Target, a response regulator receiver protein from Opitutus terrae (possibly a single domain of it): MKPAQPAPAAETQKSAVLLIDDEKPLLDVFTTALEPFYEVTTATSAREAEFILHKKAFKVVVADHLMPGGNGMNFLVRAREEYPHMQRILVTGYMKPEMLMRSVNEAALFRYLLKPVSLPELLKVIQEAVKVHDTAAAATR

Starting binder, a 113-residue nanobody: DVQLVESGGGLVQPGGSLRLSCAASESISNFFMVAWYRQGPGEQRELVAVIISDGLTGYADSVKGRFTISRDNAKNMVYLLMSNLRPEDTAVYYCNRGNERPWGQGTQVTVSS

Backbone model:
């Protein structure tokens, strides 16, 4: 009997990504585009996202800044403290200097994306974020 | 595997000016952000200025109006122009892609009468 080949890490398992936006049709479009490559979970509020994060780990979170039940920047600041290895991406209609400083100082965002977000741009940024997450995870072992 | 190397520090009198340079080992056109931090004696490292790939900049309140961050993609450089320097600006200055290890050695700025 031949020895079993070790399975490459994560080759059979899609990377988990959380999308947070109160616009359900937009989440549906993004989910459809991302599902071939990622295990996509969606939430329509910060509160829903917090429940999900207590139950499941994600490599990347993409949060809209303006959403019911809490602004996305505040959510990502808390997520940095509780889930420091999860890569944080903010989607926003604007980025002003004060908000930029907060994004670096408090949230340590991997990236922000200005609306409207194109599917190619979203796919590229998530791919880069997963790579950063996986590189950091390998270094801690 | 990007290295950022700081230079341009030195001793300057209050009110003087310095320009710090941050040289990258890879193209900065691919960087989302570059930021300058500083760490004074016995202090925590603090964010001073940031520049984003689209050119948006941000500054700490303590340096607004006196410091200007800029980038030159062709030269692969980020700069911090410091004007009207004060003794409290004395620190080791670091550039970084957003609080990521490893940190460079930094460049010392000393402002003293």
């Amino acid at each position: 009997m031949k020895p079993a080949q070790p399975a490459p890490a994560a080759e059979t398992q899609k990377s988990a990504v959380l999308l947070i936006d109160d616009e359900k049709p937009l989440l549906d479009v993004f989910t459809t585009a991302l599902e071939p490559f990622y295990e996509v979970t969606t939430a329509t509020s910060a509160r829903e996202a917090e429940f999900i994060l207590h139950k499941k780990a994600f490599k990347v979170v993409v949060a809209d800044h303006l959403m019911p039940g809490g602004n996305g920047m505040n959510f990502l600041v808390r997520a940095r403290e509780e889930y420091p290895h999860m890569q944080r991406i903010l989607v926003t209609g604007y980025m002003k200097p004060e908000m930029l400083m907060r994004s670096v100082n408090e949230a340590a965002l991997f990236r922000y994306l200005l609306k409207p977000v194109s599917l190619p741009e979203l796919l590229k940024v998530i791919q880069e974020a997963v790579k950063v997450h996986d590189t950091a995870a390998a270094a801690t072992r | 595997d990007v290295q950022l190397v700081e230079s341009g520090g030195g001793l300057v009198q209050p009110g003087g000016s310095l320009r710090l340079s941050c040289a990258a080992s890879e193209s900065i056109s691919n960087f989302f952000m570059v930021a300058w931090y500083r760490q004074g004696p016995g202090e925590q490292r603090e964010l001073v200025a940031v520049i984003i790939s689209d050119g948006l900049t941000g500054y700490a309140d303590s340096v607004k109006g006196r410091f200007t961050i800029s980038r030159d993609n062709a030269k692969n450089m980020v700069y911090l122009l410091m004007s009207n320097l004060r003794p409290e600006d004395t620190a080791v200055y670091y550039c970084n892609r957003g609080n990521e290890r490893p940190w460079g050695q930094g460049t010392q700025v000393t402002v003293s009468s």

The site combined helical target residues, including Pro97, Leu100, Met101, Val104 and Asn105, with loop residue Met95 and strand residues Arg111 and Tyr112. Initially, the binder's CDR1 placed Phe32 against that strand and Met33 against target Val104, while framework Leu47 met target Met101, Val104 and Asn105. In CDR2, Val50, Ile52 and Leu56 gathered around target Leu100. Numbering is sequential along each chain, without an antibody scheme.

All structures and effects were computed, by comparing predicted interfaces, and none was measured. Each step applied substitutions to the parent, the best binder up to that point.

## Step 1: CDR1 position 32

The binder was changed by p.Phe32Trp, and predicted binding improved. Like phenylalanine, tryptophan lay against target Arg111 and Tyr112, where its broader ring may have covered more surface. A salt bridge also appeared elsewhere, between binder Lys64 and target Glu98, so the gain need not have been local. This variant became the parent.

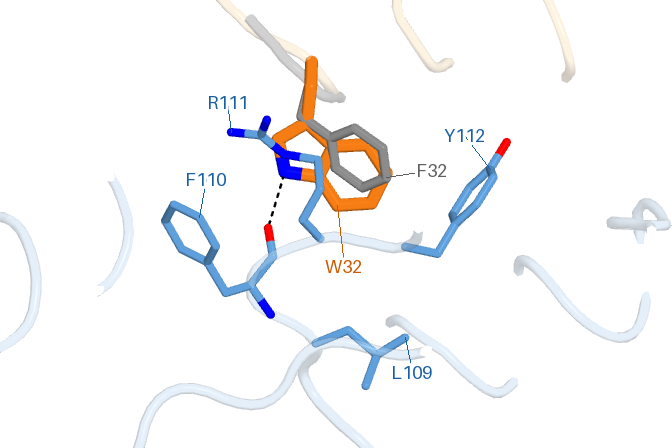
The p.Phe32Trp substitution beside target Arg111 and Tyr112, with the old side chain gray, the new one orange and target residues blue. These views use one predicted model apiece and draw its polar contacts as dashes; the text goes by what most predictions agree on, which may be fewer bonds.

## Step 2: CDR3 position 100

For p.Glu100Arg, the predicted call was far worse. Binder Glu100 had no consistent target contact, yet reversing its charge left the complex without a reliable placement. The contacts did not explain this, and the parent stayed.

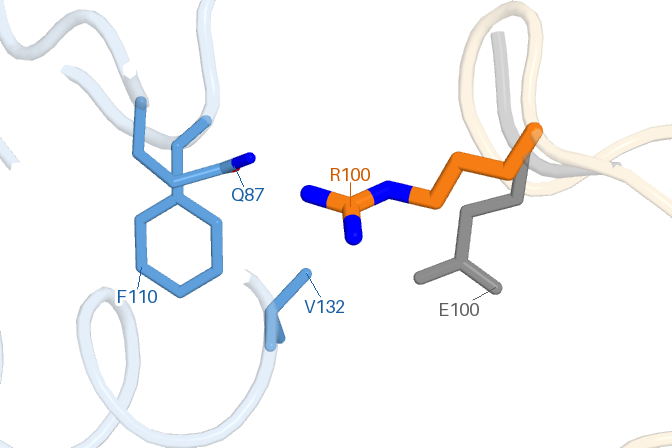
The p.Glu100Arg variant laid onto the parent's pose, with target Gln87, Phe110 and Val132.

## Step 3: All three CDRs

Together, p.Met33Leu, p.Ile52Pro, p.Tyr59Lys and p.Asn99Asp appeared to compromise predicted binding severely, and were dropped. No dependable pose emerged. Binder Met33 had rested on target Val104 and binder Ile52 on target Leu100 and Tyr112, while binder Tyr59 and Asn99 had only grazed target Met101 and Arg80, respectively. Proline may have distorted CDR2, but no substitution was isolated here.

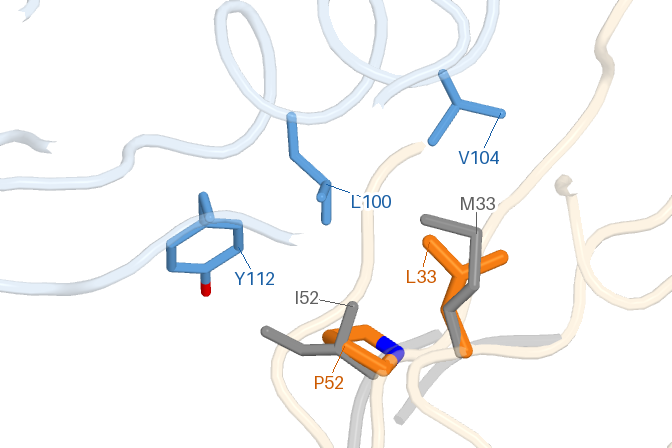
The variant with p.Ile52Pro and p.Met33Leu laid onto the parent's pose, with target Leu100, Val104 and Tyr112.

## Step 4: CDR2 and position 99

Next came p.Ile52Leu, p.Leu56Gln, p.Tyr59Trp and p.Asn99Ala, which greatly reduced predicted binding. The binder's position became uncertain, and the parent was kept. Binder Leu56 had covered target Met95, Pro97 and Leu100, a nonpolar patch that would offer glutamine's amide little. Reshaping binder position 52, also against target Leu100, could have contributed, as could either peripheral change.

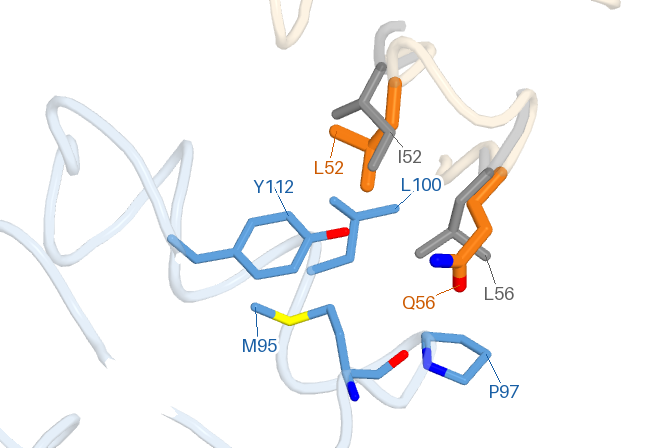
The p.Leu56Gln and p.Ile52Leu substitutions with target Met95, Pro97, Leu100 and Tyr112.

## Step 5: CDR3 position 99

With p.Asn99Val, the binder's predicted hold was tighter. Asparagine had brushed target Arg80, and valine brushed both Arg80 and Ala108. Binder Leu56 gained contact with target Lys96, while the bridge from binder Lys64 to target Glu98 disappeared. Valine's own contacts were light, so it may have helped by shaping CDR3 or by being easier to shield from water. It was carried forward.

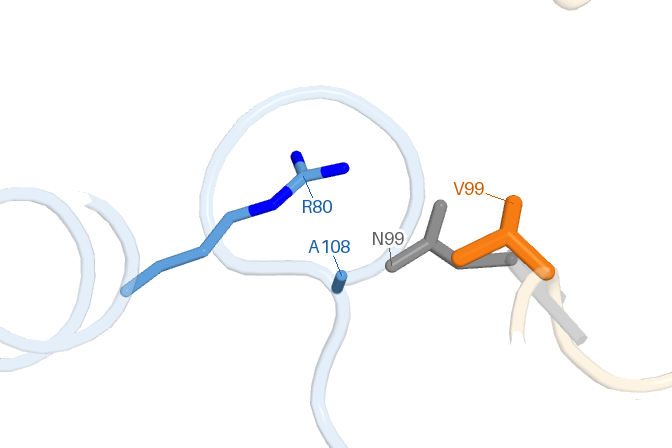
The p.Asn99Val substitution beside target Arg80 and Ala108.

## Step 6: Position 100 in the new parent

The new parent received p.Glu100Arg, and a large predicted impairment followed. Binder Glu100 now had a hydrogen bond to target Gln87, whereas the arginine variant could not be placed with confidence. That bond could not account for step 2 as well. Repulsion from the target's nearby Arg80 would fit both results, though this remained an inference. Glutamate stayed.

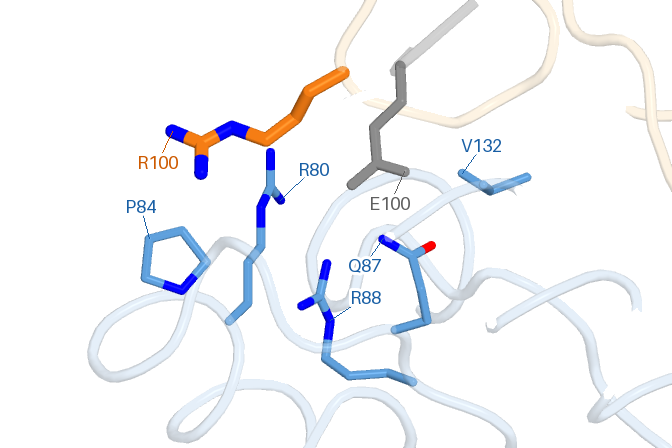
The p.Glu100Arg substitution with target Arg80, Pro84, Gln87, Arg88 and Val132.

## Step 7: CDR2 position 57

The computed verdict on p.Thr57Asn was much worse, with no trustworthy pose. Binder Thr57 had only skimmed target Pro97 and Leu100, too little to explain the loss. Its β-branched side chain may have supported the backbone beside binder Leu56. Threonine was retained.

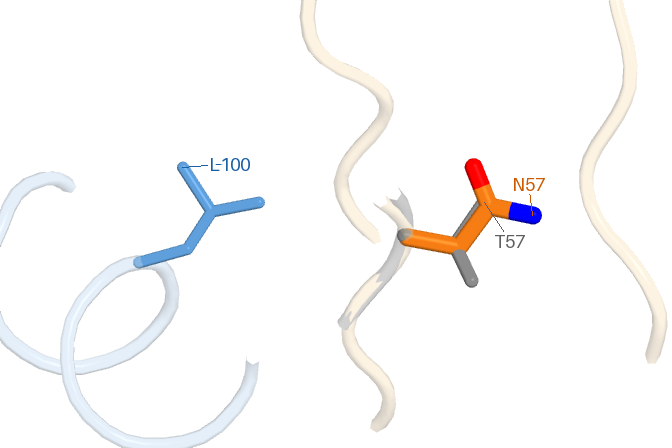
The p.Thr57Asn variant laid onto the parent's pose, with target Leu100.

## Step 8: CDR2 and position 99

In the model, p.Val50Gly, p.Leu56Met, p.Tyr59Thr and p.Val99Ala appeared to weaken binding sharply. No convincing arrangement emerged, and the set was discarded. Glycine removed the binder side chain at position 50 that met target Leu100, and flexible methionine replaced the leucine spanning target Met95, Lys96, Pro97 and Leu100. Both could have loosened the nonpolar core, but their effects were inseparable from the other two.

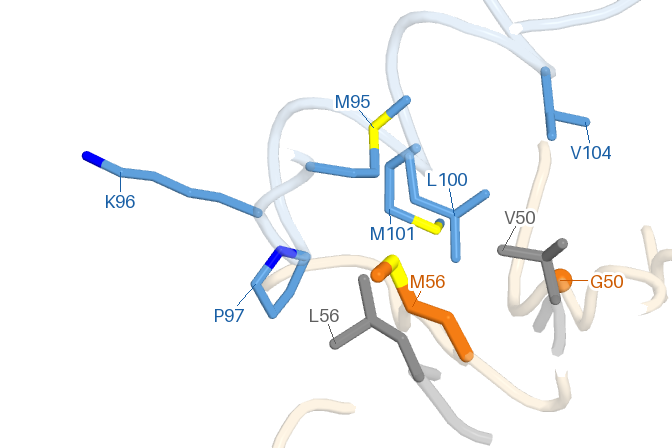
The p.Leu56Met and p.Val50Gly substitutions with target Met95, Lys96, Pro97, Leu100, Met101 and Val104.

## Step 9: CDR1 position 33

Tested alone, p.Met33Leu reduced predicted binding. Methionine had packed against target Val104, which the shorter, branched leucine scarcely reached. Binder Trp32 also lost a hydrogen bond it had by then formed with the backbone of target Phe110, and binder Leu56 lost target Lys96. Methionine's reach seemed to help seat the whole binder, and it was kept.

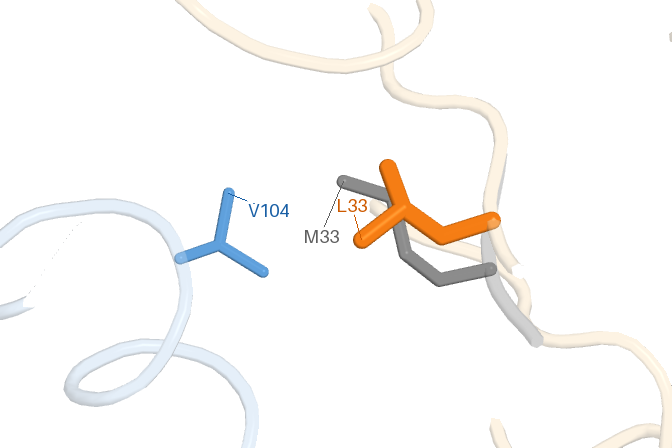
The p.Met33Leu substitution beside target Val104.

## Step 10: Along CDR2

With p.Val50Ala, p.Leu56Ile, p.Gly58Ser and p.Tyr59Gln, the predicted hold was far looser, and the pose was unresolved. The first two altered the binder's packing around target Leu100. Binder Gly58 had lain lightly against target Pro97, Leu100 and Met101, where even serine might be crowded. The cause could not be assigned, and the parent stood.

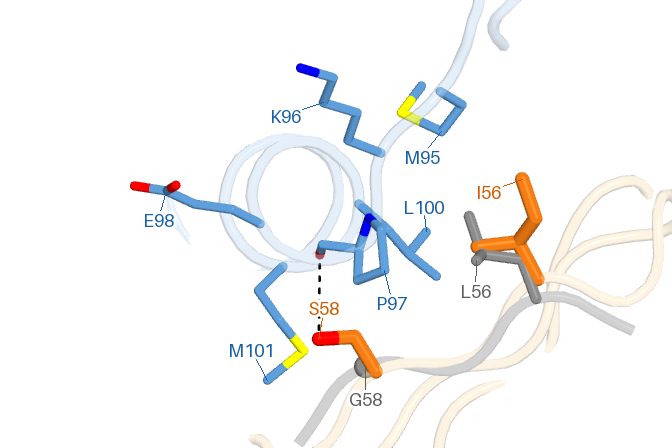
The p.Leu56Ile and p.Gly58Ser substitutions with target residues including Met95, Pro97, Leu100 and Met101.

## Step 11: CDR2 and position 100

The binder was changed by p.Val50Arg, p.Ile52Val, p.Tyr59Trp and p.Glu100Ser, and predicted binding fell steeply. No credible complex resulted, so none was adopted. Arginine put a long, charged side chain where valine had met target Leu100, and serine replaced the binder's hydrogen-bond partner for target Gln87. Either was a plausible liability, although neither was tested separately.

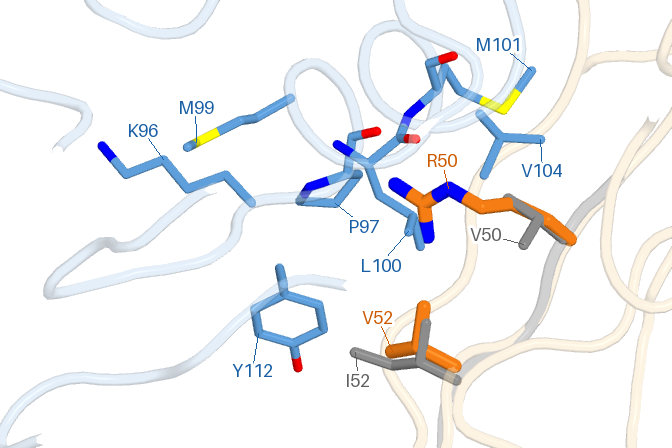
The variant with p.Val50Arg and p.Ile52Val laid onto the parent's pose, with target residues including Leu100, Met101, Val104 and Tyr112.

## Step 12: CDR2 position 59

For p.Tyr59Ile, the predicted call was essentially no difference. Both side chains made only glancing contact with target Met101, suggesting that the ring and hydroxyl contributed little at this edge. The parent kept tyrosine.

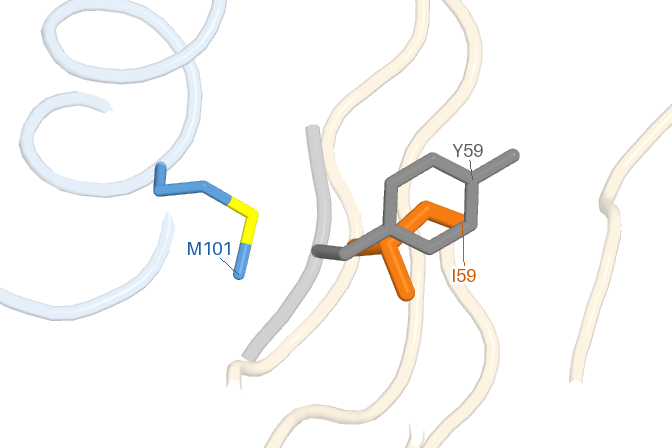
The p.Tyr59Ile substitution beside target Met101.

## Step 13: All three CDRs

Combined, p.Trp32Phe, p.Ile52Ala, p.Asp54Ser and p.Gly98Ala appeared to boost predicted binding. Binder Phe32 retained target Arg111 and Tyr112 but gave up tryptophan's packing and backbone hydrogen bond at target Phe110. Binder Ala52 kept target Tyr112 while losing Leu100.

At binder positions 54 and 98, previously without consistent contacts, serine now brushed target Tyr112 and alanine packed against target Val104. Less bulk in CDR2 and an added methyl in CDR3 may have allowed a closer fit, but the credit belonged to the group. All four entered the parent.

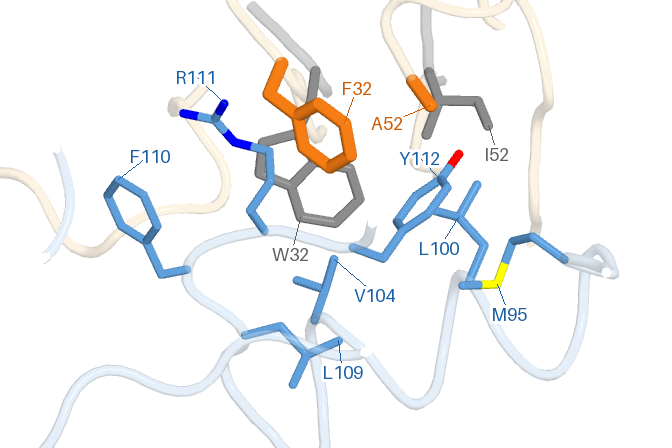
The p.Trp32Phe and p.Ile52Ala substitutions with target residues including Leu100, Phe110, Arg111 and Tyr112.

## Step 14: CDR2 and CDR3

Next, p.Ala52Ile, p.Ser54Asn, p.Ala98Arg and p.Val99Asn greatly reduced predicted binding, leaving no well-defined pose. Binder Ala52 and Ser54 had faced target Tyr112, and binder Val99 had grazed target Leu109 and Phe110. Isoleucine 52 and asparagine 99 had both worked in earlier parents, so arginine replacing the alanine against target Val104 was a reasonable but unproven suspect. The parent was unchanged.

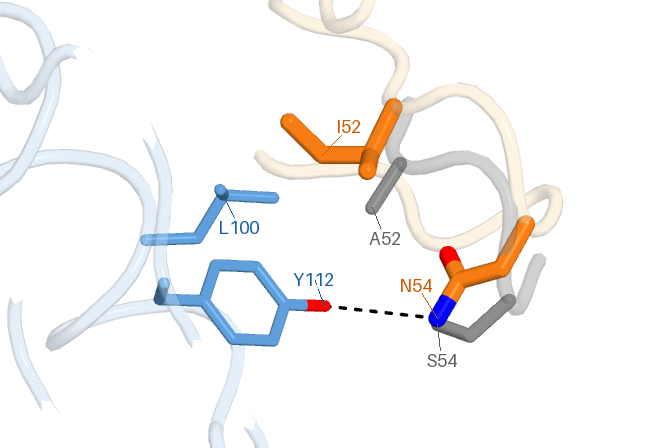
The p.Ala52Ile and p.Ser54Asn substitutions with target Leu100 and Tyr112.

## Step 15: CDR2 position 59

With p.Tyr59Trp, the modelled hold was looser. Tryptophan packed against target Pro97 in place of tyrosine's faint contact with target Met101, so a fuller contact brought no benefit. Since isoleucine had been tolerated, the larger ring may have fitted awkwardly. Tyrosine remained.

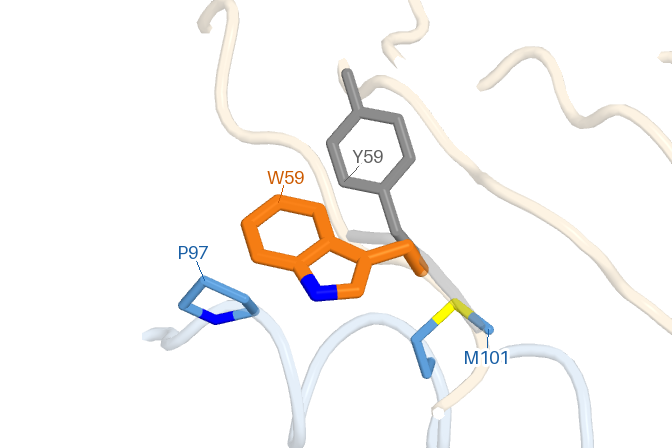
The p.Tyr59Trp substitution with target Pro97 and Met101.

## Step 16: CDR1 position 32

The binder received p.Phe32Leu, and the predicted result was a large impairment. Phenylalanine had lain against target Arg111 and Tyr112, but leucine held no lasting target contact. As tryptophan had also served, this surface seemed to need a flat aromatic ring rather than hydrophobicity alone. Phenylalanine stayed.

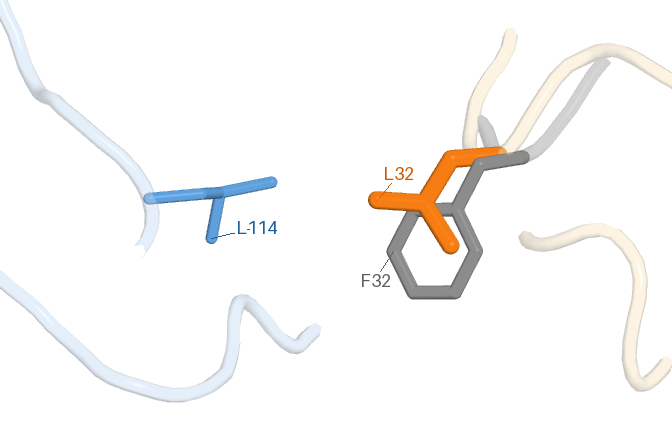
The p.Phe32Leu substitution with target Leu114, showing the old binder laid onto the new pose.

## Step 17: All three CDRs

For p.Phe32Tyr, p.Val50Thr, p.Gly58Asn and p.Val99Tyr, the predicted call was far worse, and the binder could not be reliably positioned. Position 32 stayed aromatic, but threonine introduced a hydroxyl where binder Val50 had met target Leu100 and Val104. The other changes added bulk near target Pro97, Leu100 and Met101 (position 58) and Leu109 and Phe110 (position 99). Polarity or crowding could have been responsible, and the set was rejected.

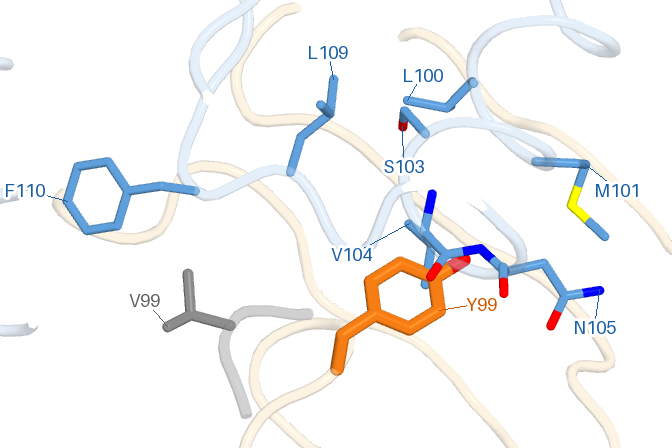
The variant with p.Val99Tyr laid onto the parent's pose, with target residues including Val104, Leu109 and Phe110.

## The resulting design

The best binder came from step 13: DVQLVESGGGLVQPGGSLRLSCAASESISNFFMVAWYRQGPGEQRELVAVIASSGLTGYADSVKGRFTISRDNAKNMVYLLMSNLRPEDTAVYYCNRAVERPWGQGTQVTVSS

It differed from the start by p.Ile52Ala, p.Asp54Ser, p.Gly98Ala and p.Asn99Val, with position 32 back at phenylalanine. Its predicted binding was far better than the starting binder's, although confidence in the interface was only moderate.

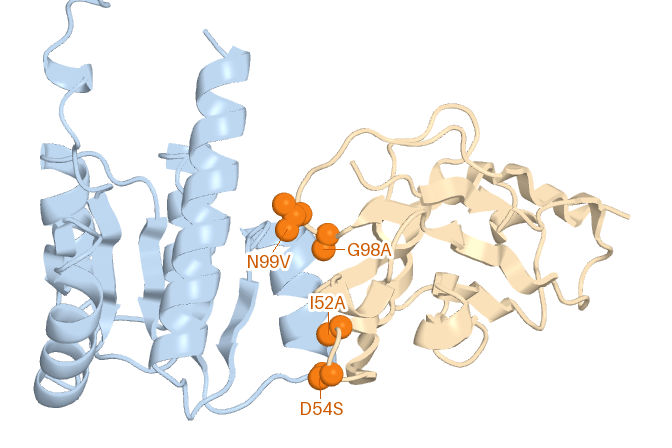
The final complex, with the target pale blue, the binder pale orange and side chains differing from the start as orange spheres.

## What the target wanted

The predictions favored nonpolar coverage of the target helix around Leu100 and Val104. Binder Leu47, Val50 and Leu56 supplied much of it, with Met33 and Ala98 also meeting target Val104. Beside that core, they favored an aromatic residue at binder position 32 against target Arg111 and Tyr112, valine at 99, and glutamate at 100, which ended in a salt bridge with target Arg80. Small residues at binder positions 52, 54 and 98 were supported only as part of a combination.

Single substitutions argued against leucine at binder position 32 or 33, asparagine at 57, tryptophan at 59 and arginine at 100, while position 59 tolerated isoleucine. Every variant altering binder Val50, Leu56 or Gly58 fared much worse in prediction, but always alongside other changes, so the case for preserving each was less certain.